Client: An isoleucine on one of the target's helices sits among several heavy-chain side chains of my antibody Fv. The target is a MerR family transcriptional regulator from Aneurinibacillus aneurinilyticus.

Target sequence: MHTYTAKQITDILQSEGQNINLRTVRYCTQIGILPPLELVGNKRVYTDHHLYYIRAVLTLAKTGESLASIQEKLQSLSLEAIKKISEQMPLYHSERVLENQTHKISED

Starting Fv: VH: EVQLVESGGGLVQPGGSLRLSCAASGFSVNDHIIHWVRQSPGKGLEWVARIFEKIRVTRYADSVKGRFTISADTSKNTAYLQMNSLRAEDTAIYYCSRLPTPDEAYFSYWGQGTLVTVSS VL: DIQMTQSPILLSASVGDRVTITCRASQDIDDELAWYQQRTNGSPRLLIYSADNLASGVPSRFSGSRSGTDFTLTISSLQPEDIADYYCQQYDEEYVTFGAGTKVEIK

Predicted starting complex, target first:
């Protein structure tokens, strides 16, 4: 299980072609659509699970689902189901589509 | 104008329970993250809990996890902190507070606070 | 969690003095630091956000600065109404933490 800072999460998502910034990653953390950050030593860190959740949020947002609907869906899904949704993100590689979904989430 | 008014504090015995209220005006509690922050002579200022009611998500400090429950009632525009299994170290002034934006976690709006005393 | 070490605990100064309060973060927190003032029997009041941005309605004698993980609140000319406790707060992580506070008094 790898651990990450918020900046590292942002860099990973940007390298995968997402139009996302640190502000959006922090927004997702603060509103709590992601699992609680893990405590490793004295630091709160993101894990691979958080990366799956963020990717899933971005993928589901492309369908026009509300933030509340996305949260309900994520709560009802297994980690493996969330991972499958997260793997769909590279398949929707249009920067225009990704930009629209990322913008919508950051506005909420 | 944004206002937050805490109520429900008082004297309670160890092991007891108390429910605090945070009445909000000038904004909807459904649209903003609401925090509880407490202040005690021994520990100073300490974040306690937060809620984002729009997606029904709560978070807690490790020191209160399992004992405290934050909730909100949008129809009353009020957030609550249910405190169970109270301990002497929970004695503090409890403030509710709101952020200016969801991605910033500094507290620009504070209520007047409500005192909770946990003593035999 | 990120620990904020605030100093001094008590600061006595004369009206008109330049007053400096410091906070050190236990790790890099970028500029994600706020300063608060709390007068006796009052609620905390935001003074500075993002290390050096003055909050609305705060007198210009207050300023903030950053050097690495060291953050400073400065009052350029101390006034009687500045008698208060002052706190720093980091918000770089999901769970915010506060400094222990500095009491400022007039000698």

Consultant: That is Ile31, enclosed by H:Ile33, H:Phe52 and H:Ile55. H: and L: mark the binder's heavy and light chains, target residues have no prefix, and numbering is sequential along each chain. The structures and binding changes here are computed predictions, not observations. Each candidate is built on and compared with the template, the best design so far.

Client: Is H:D103E+L:E32Q+L:V96R a tighter or a looser binder than the start?

Consultant: Tighter, by prediction, so it becomes the template. In CDR-L3, L:Arg96 hydrogen-bonds to Gln30, where valine has no steady contact. H:Glu103 keeps the Arg23 salt bridge and Tyr27 packing. L:Gln32 now only packs against Arg26, while L:Asp30 takes over that salt bridge. No single mutation can be credited.

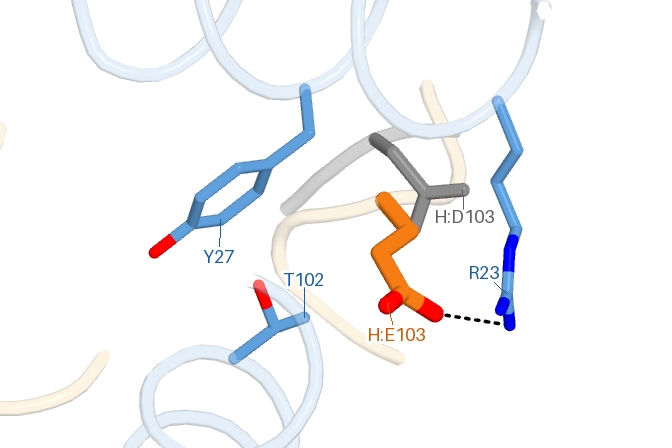
H:D103E near Arg23 and Tyr27, with the old binder laid onto the new pose, the old side chain gray, the new orange and target residues blue. Dashes in these pictures mark polar contacts in a single prediction; the discussion ignores those that don't recur across predictions.

Client: Does H:I55L+L:D30R+L:Y95R reduce the hold on the target?

Consultant: Yes, the predicted hold is greatly reduced, and no reliable pose emerges. In the template, H:Ile55 of CDR-H2 nestles among Ile31, Ile33, Leu67, Ala68 and Gln71, L:Asp30 pairs with Arg26, and L:Tyr95 lies against Arg44. The new arginines may repel the target's own.

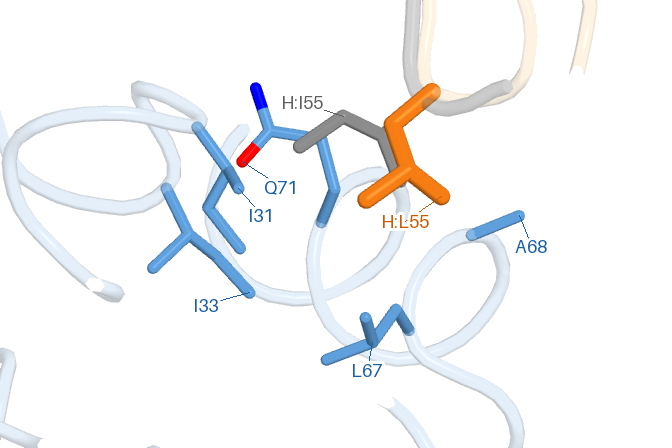
H:I55L laid onto the template's pose, near Ile31, Ile33, Leu67, Ala68 and Gln71.

Client: Does binding survive H:I55M intact?

Consultant: No, it is predicted to weaken sharply. Methionine keeps the old neighbours except Ile33, but H:Arg50 and H:Arg59 lose hydrogen bonds to the backbone of Thr29 and Gly32, while CDR-H3 gains bonds to Gln30. The longer, unbranched chain perhaps seats the binder differently.

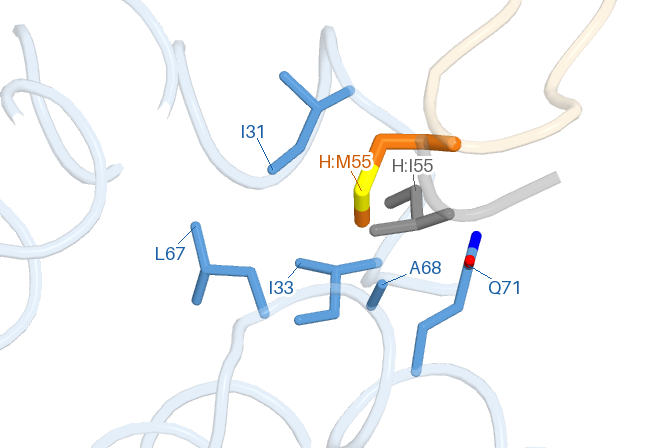
H:I55M beside Ile31, Ile33, Leu67, Ala68 and Gln71.

Client: Is H:I33L+H:S108A tighter or looser?

Consultant: Tighter in the model, and both mutations carry forward. In CDR-H1, H:Leu33 stays against Gln30 but leaves Ile31. Neither serine nor alanine at H:108 steadily touches the target, so the contacts don't explain the gain.

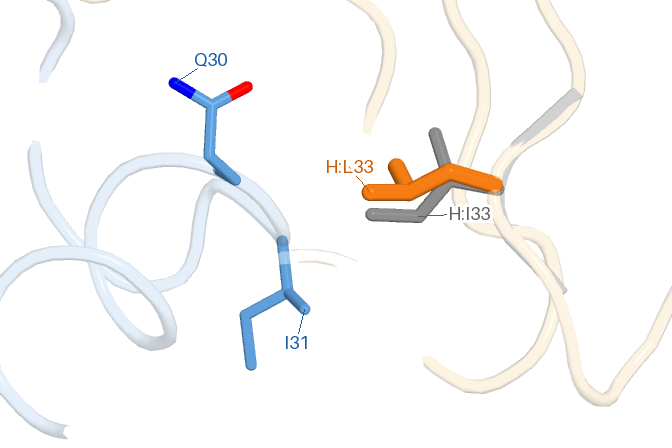
H:I33L beside Gln30 and Ile31.

Client: Does H:P102F+L:D30N reduce the hold?

Consultant: Yes, the modelled hold falls steeply. H:Phe102 covers Tyr27 and Ile31 as proline does, and L:30 only grazes Arg26 before and after. However, H:Glu103 leaves Tyr27 and H:Ile55 leaves Ile33. Proline's rigidity may support CDR-H3, though the lost negative charge could also matter.

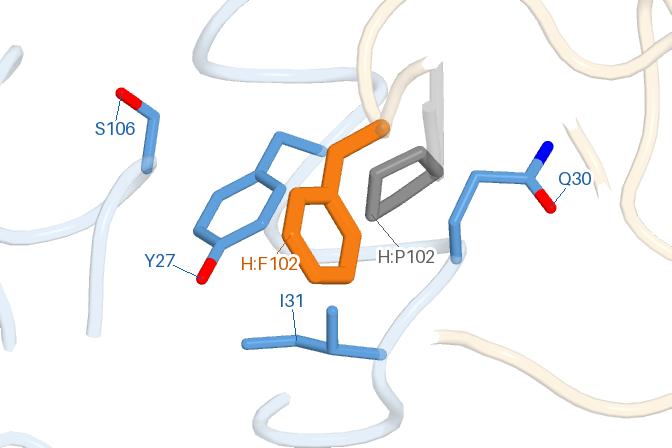
H:P102F near Tyr27, Gln30, Ile31 and Ser106.

Client: Does binding survive H:V57K+L:E93N+L:E94Q?

Consultant: Yes, it is predicted to be about the same, and the template stays. H:Lys57 keeps valine's packing against Gly32 and Gln71. L:Asn93 trades Arg44 for a backbone hydrogen bond to Gln30, and L:Gln94 bonds to the backbone of Thr29 and Pro35 as well as Leu37. H:Arg50 and H:Arg59 lose backbone bonds, so gains and losses may cancel.

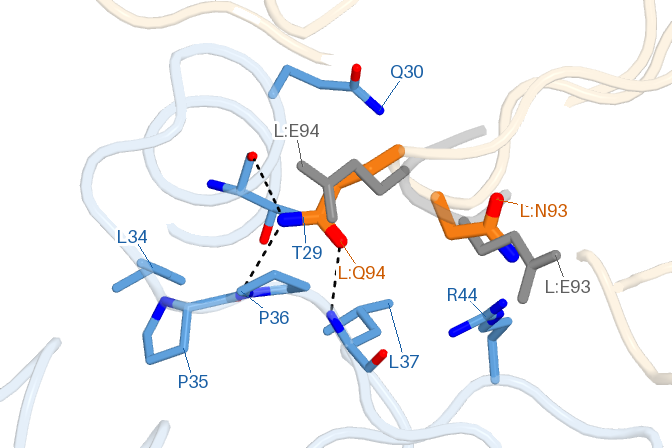
L:E94Q and L:E93N near Thr29, Gln30, Pro35, Leu37 and Arg44, with the old binder laid onto the new pose.

Client: Tighter or looser with H:F52P+H:K54N?

Consultant: Far looser, by prediction, with no dependable pose. The template's H:Phe52 rests on Ile31, while H:Lys54 just brushes Ala68. Proline removes the aromatic ring and may distort CDR-H2, but its effect isn't isolated.

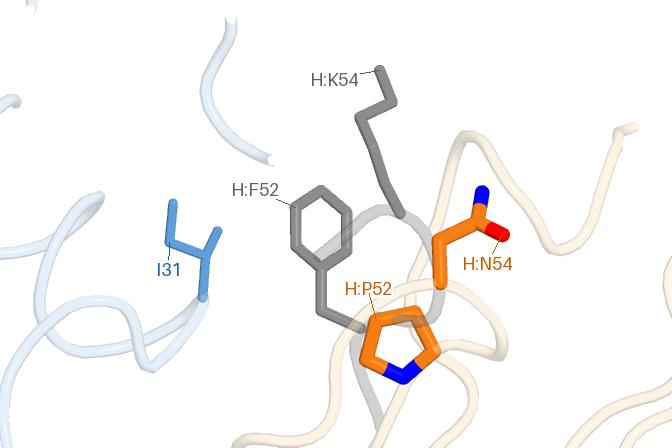
H:K54N and H:F52P laid onto the template's pose, with Ile31.

Client: Does H:V57A loosen the hold?

Consultant: Yes, the computed hold is reduced. Alanine still touches Gly32 but no longer Gln71, and H:Arg59, L:Glu93 and L:Glu94 lose bonds to the target's backbone. A methyl group seems too small for this CDR-H2 position.

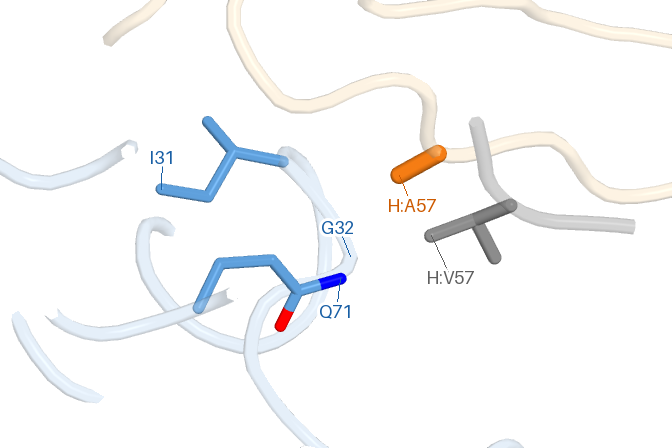
H:V57A beside Ile31, Gly32 and Gln71.

Client: Does binding come through H:V57I intact?

Consultant: Yes, essentially unchanged in the prediction, so the template keeps valine. Isoleucine reaches both Gly32 and Gln71, which supports the idea that spanning them matters. H:Ile55 loses Ile33 at no evident cost.

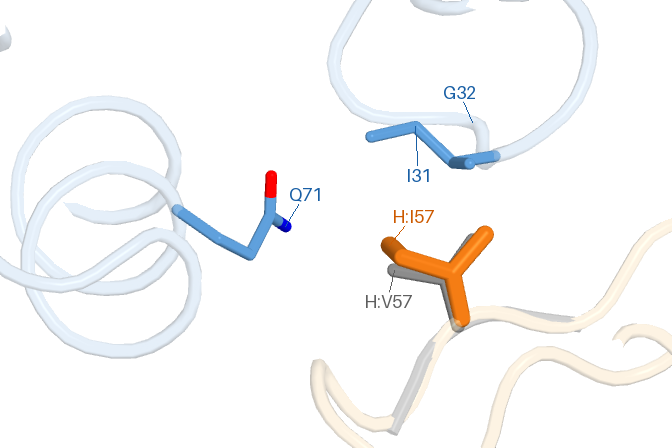
H:V57I near Ile31, Gly32 and Gln71, with the old binder laid onto the new pose.

Client: Is the H:I55F candidate tighter or looser?

Consultant: Much looser, as modelled. Phenylalanine keeps isoleucine's partners except Ile33 and adds a backbone hydrogen bond to Gln71. But H:Val57 loses Gln71, and H:Arg50 and H:Arg59 lose the same bonds as with methionine. This pocket appears to select for shape as well as hydrophobicity.

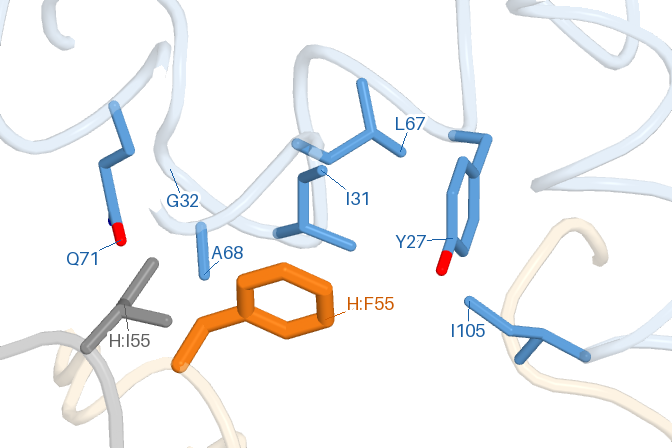
H:I55F among Ile31, Leu67, Ala68 and Gln71.

Client: Does H:L33N+H:I55F+H:V57G reduce the hold?

Consultant: Yes, the expected hold drops greatly, and the pose is uncertain. The template's packing on Gln30, the Ile31 pocket and Gly32 is all put at risk. H:I55F is damaging alone, and glycine has no side chain to reach Gln71.

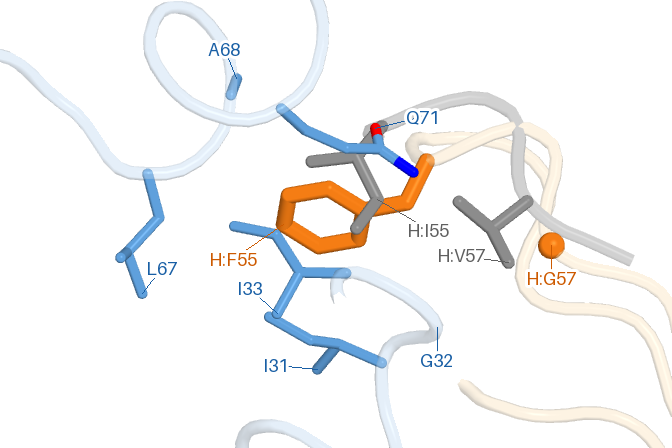
H:I55F and H:V57G with Ile31, Gly32, Leu67, Ala68 and Gln71.

Client: Does binding survive H:V57F+L:E93G intact?

Consultant: No, it weakens in the model. H:Phe57 keeps Gly32 but swaps Gln71 for Ile31, and L:Gly93 gives up Arg44 for a backbone bond to Gln30. H:Arg50 and H:Arg59 again lose backbone bonds. Missing Gln71 echoes the alanine result, though either mutation could be responsible.

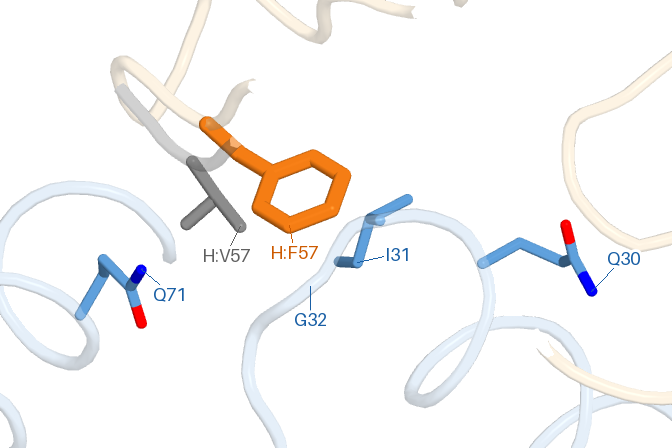
H:V57F near Gln30, Ile31, Gly32 and Gln71.

Client: Relative to the template, is L:D92E tighter or looser?

Consultant: Predicted tighter, making it the new template. Both acids bridge from CDR-L3 to Arg26, but glutamate's extra methylene may let the binder settle differently. H:His32 gains a hydrogen bond to Asp108, H:Ala105 meets Gln30, and H:Arg50 moves a backbone bond from Thr29 to Ile31. Meanwhile H:Leu33 leaves Gln30 and H:Ile55 leaves Ile33.

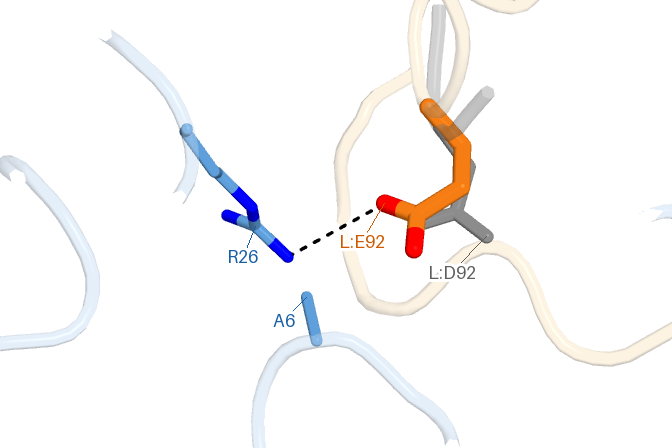
L:D92E near Ala6 and Arg26, with the old binder laid onto the new pose.

Client: Does H:H32V+H:R59Y+H:P102M reduce the hold?

Consultant: Yes, by a wide predicted margin. H:Val32 loses Asp108, and H:Met102 keeps Tyr27 but not Ile31. H:Tyr59 lies against Gly32 and Pro36 without arginine's hydrogen bonds to the Gly32 and Leu34 backbone. Any of these losses could contribute.

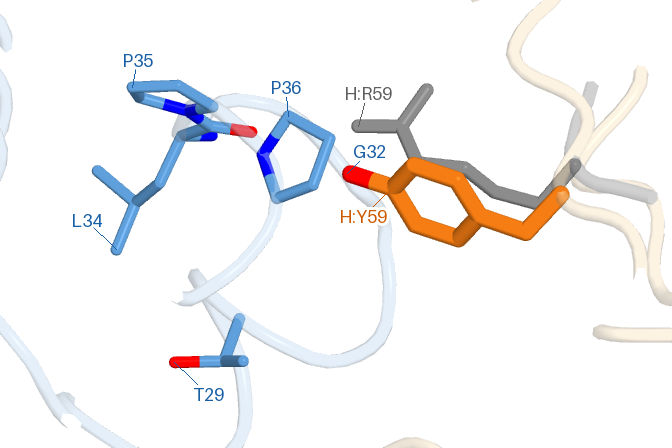
H:R59Y near Gly32, Leu34 and Pro36.

Client: Does binding survive H:R50I+L:Y91H+L:E92K?

Consultant: No, it is predicted to weaken severely, leaving no trustworthy pose. Isoleucine cannot reproduce H:Arg50's bonds to the Gln30 and Ile31 backbone, and L:Lys92 would face Arg26 with a like charge. L:Tyr91 makes a backbone bond to Gln30, so histidine's effect is harder to judge.

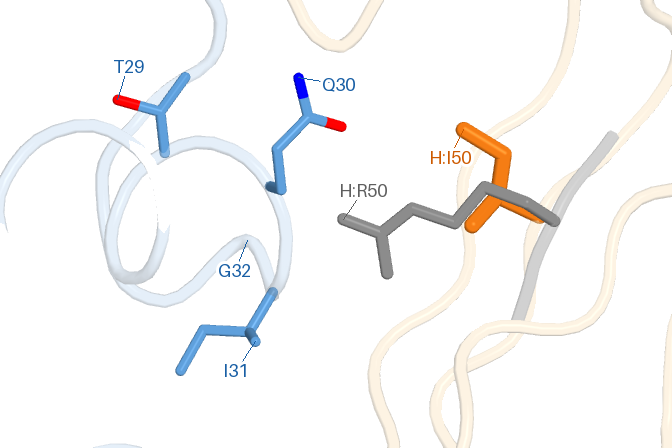
H:R50I laid onto the template's pose, near Thr29, Gln30, Ile31 and Gly32.

Client: Which design is best overall?

Consultant: The one carrying H:I33L+H:D103E+H:S108A+L:E32Q+L:D92E+L:V96R, predicted to bind far better than the start, with a confidently modelled interface.

Its sequence: VH: EVQLVESGGGLVQPGGSLRLSCAASGFSVNDHLIHWVRQSPGKGLEWVARIFEKIRVTRYADSVKGRFTISADTSKNTAYLQMNSLRAEDTAIYYCSRLPTPEEAYFAYWGQGTLVTVSS VL: DIQMTQSPILLSASVGDRVTITCRASQDIDDQLAWYQQRTNGSPRLLIYSADNLASGVPSRFSGSRSGTDFTLTISSLQPEDIADYYCQQYEEEYRTFGAGTKVEIK

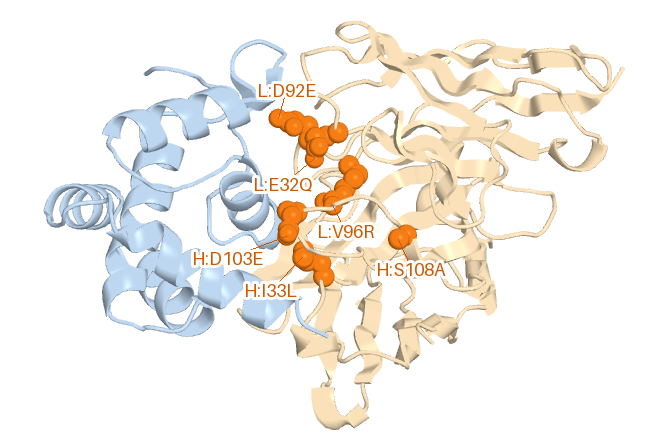
The whole final complex, with the target pale blue, the binder pale orange and side chains that differ from the start as orange spheres.

Client: What does this target want from a binder?

Consultant: The predictions favor a closely fitted hydrophobic collar around Ile31, made of H:Leu33, H:Phe52, H:Pro102 and especially the branched H:Ile55. Beside it, H:57 does best spanning Gly32 and Gln71, as valine and isoleucine do. The favored design uses H:Arg50 and H:Arg59 to hydrogen-bond to the target's backbone, and L:Arg96 to reach Gln30. Acids face the basic Arg23, Arg26 and Arg44, with glutamate preferred over aspartate at L:92.

The predictions disfavor methionine or phenylalanine at H:55 and alanine at H:57. They also argue against positive charges facing Arg26 and against replacing H:Arg50, H:Phe52, H:Arg59 or H:Pro102, though that evidence comes only from combined mutations.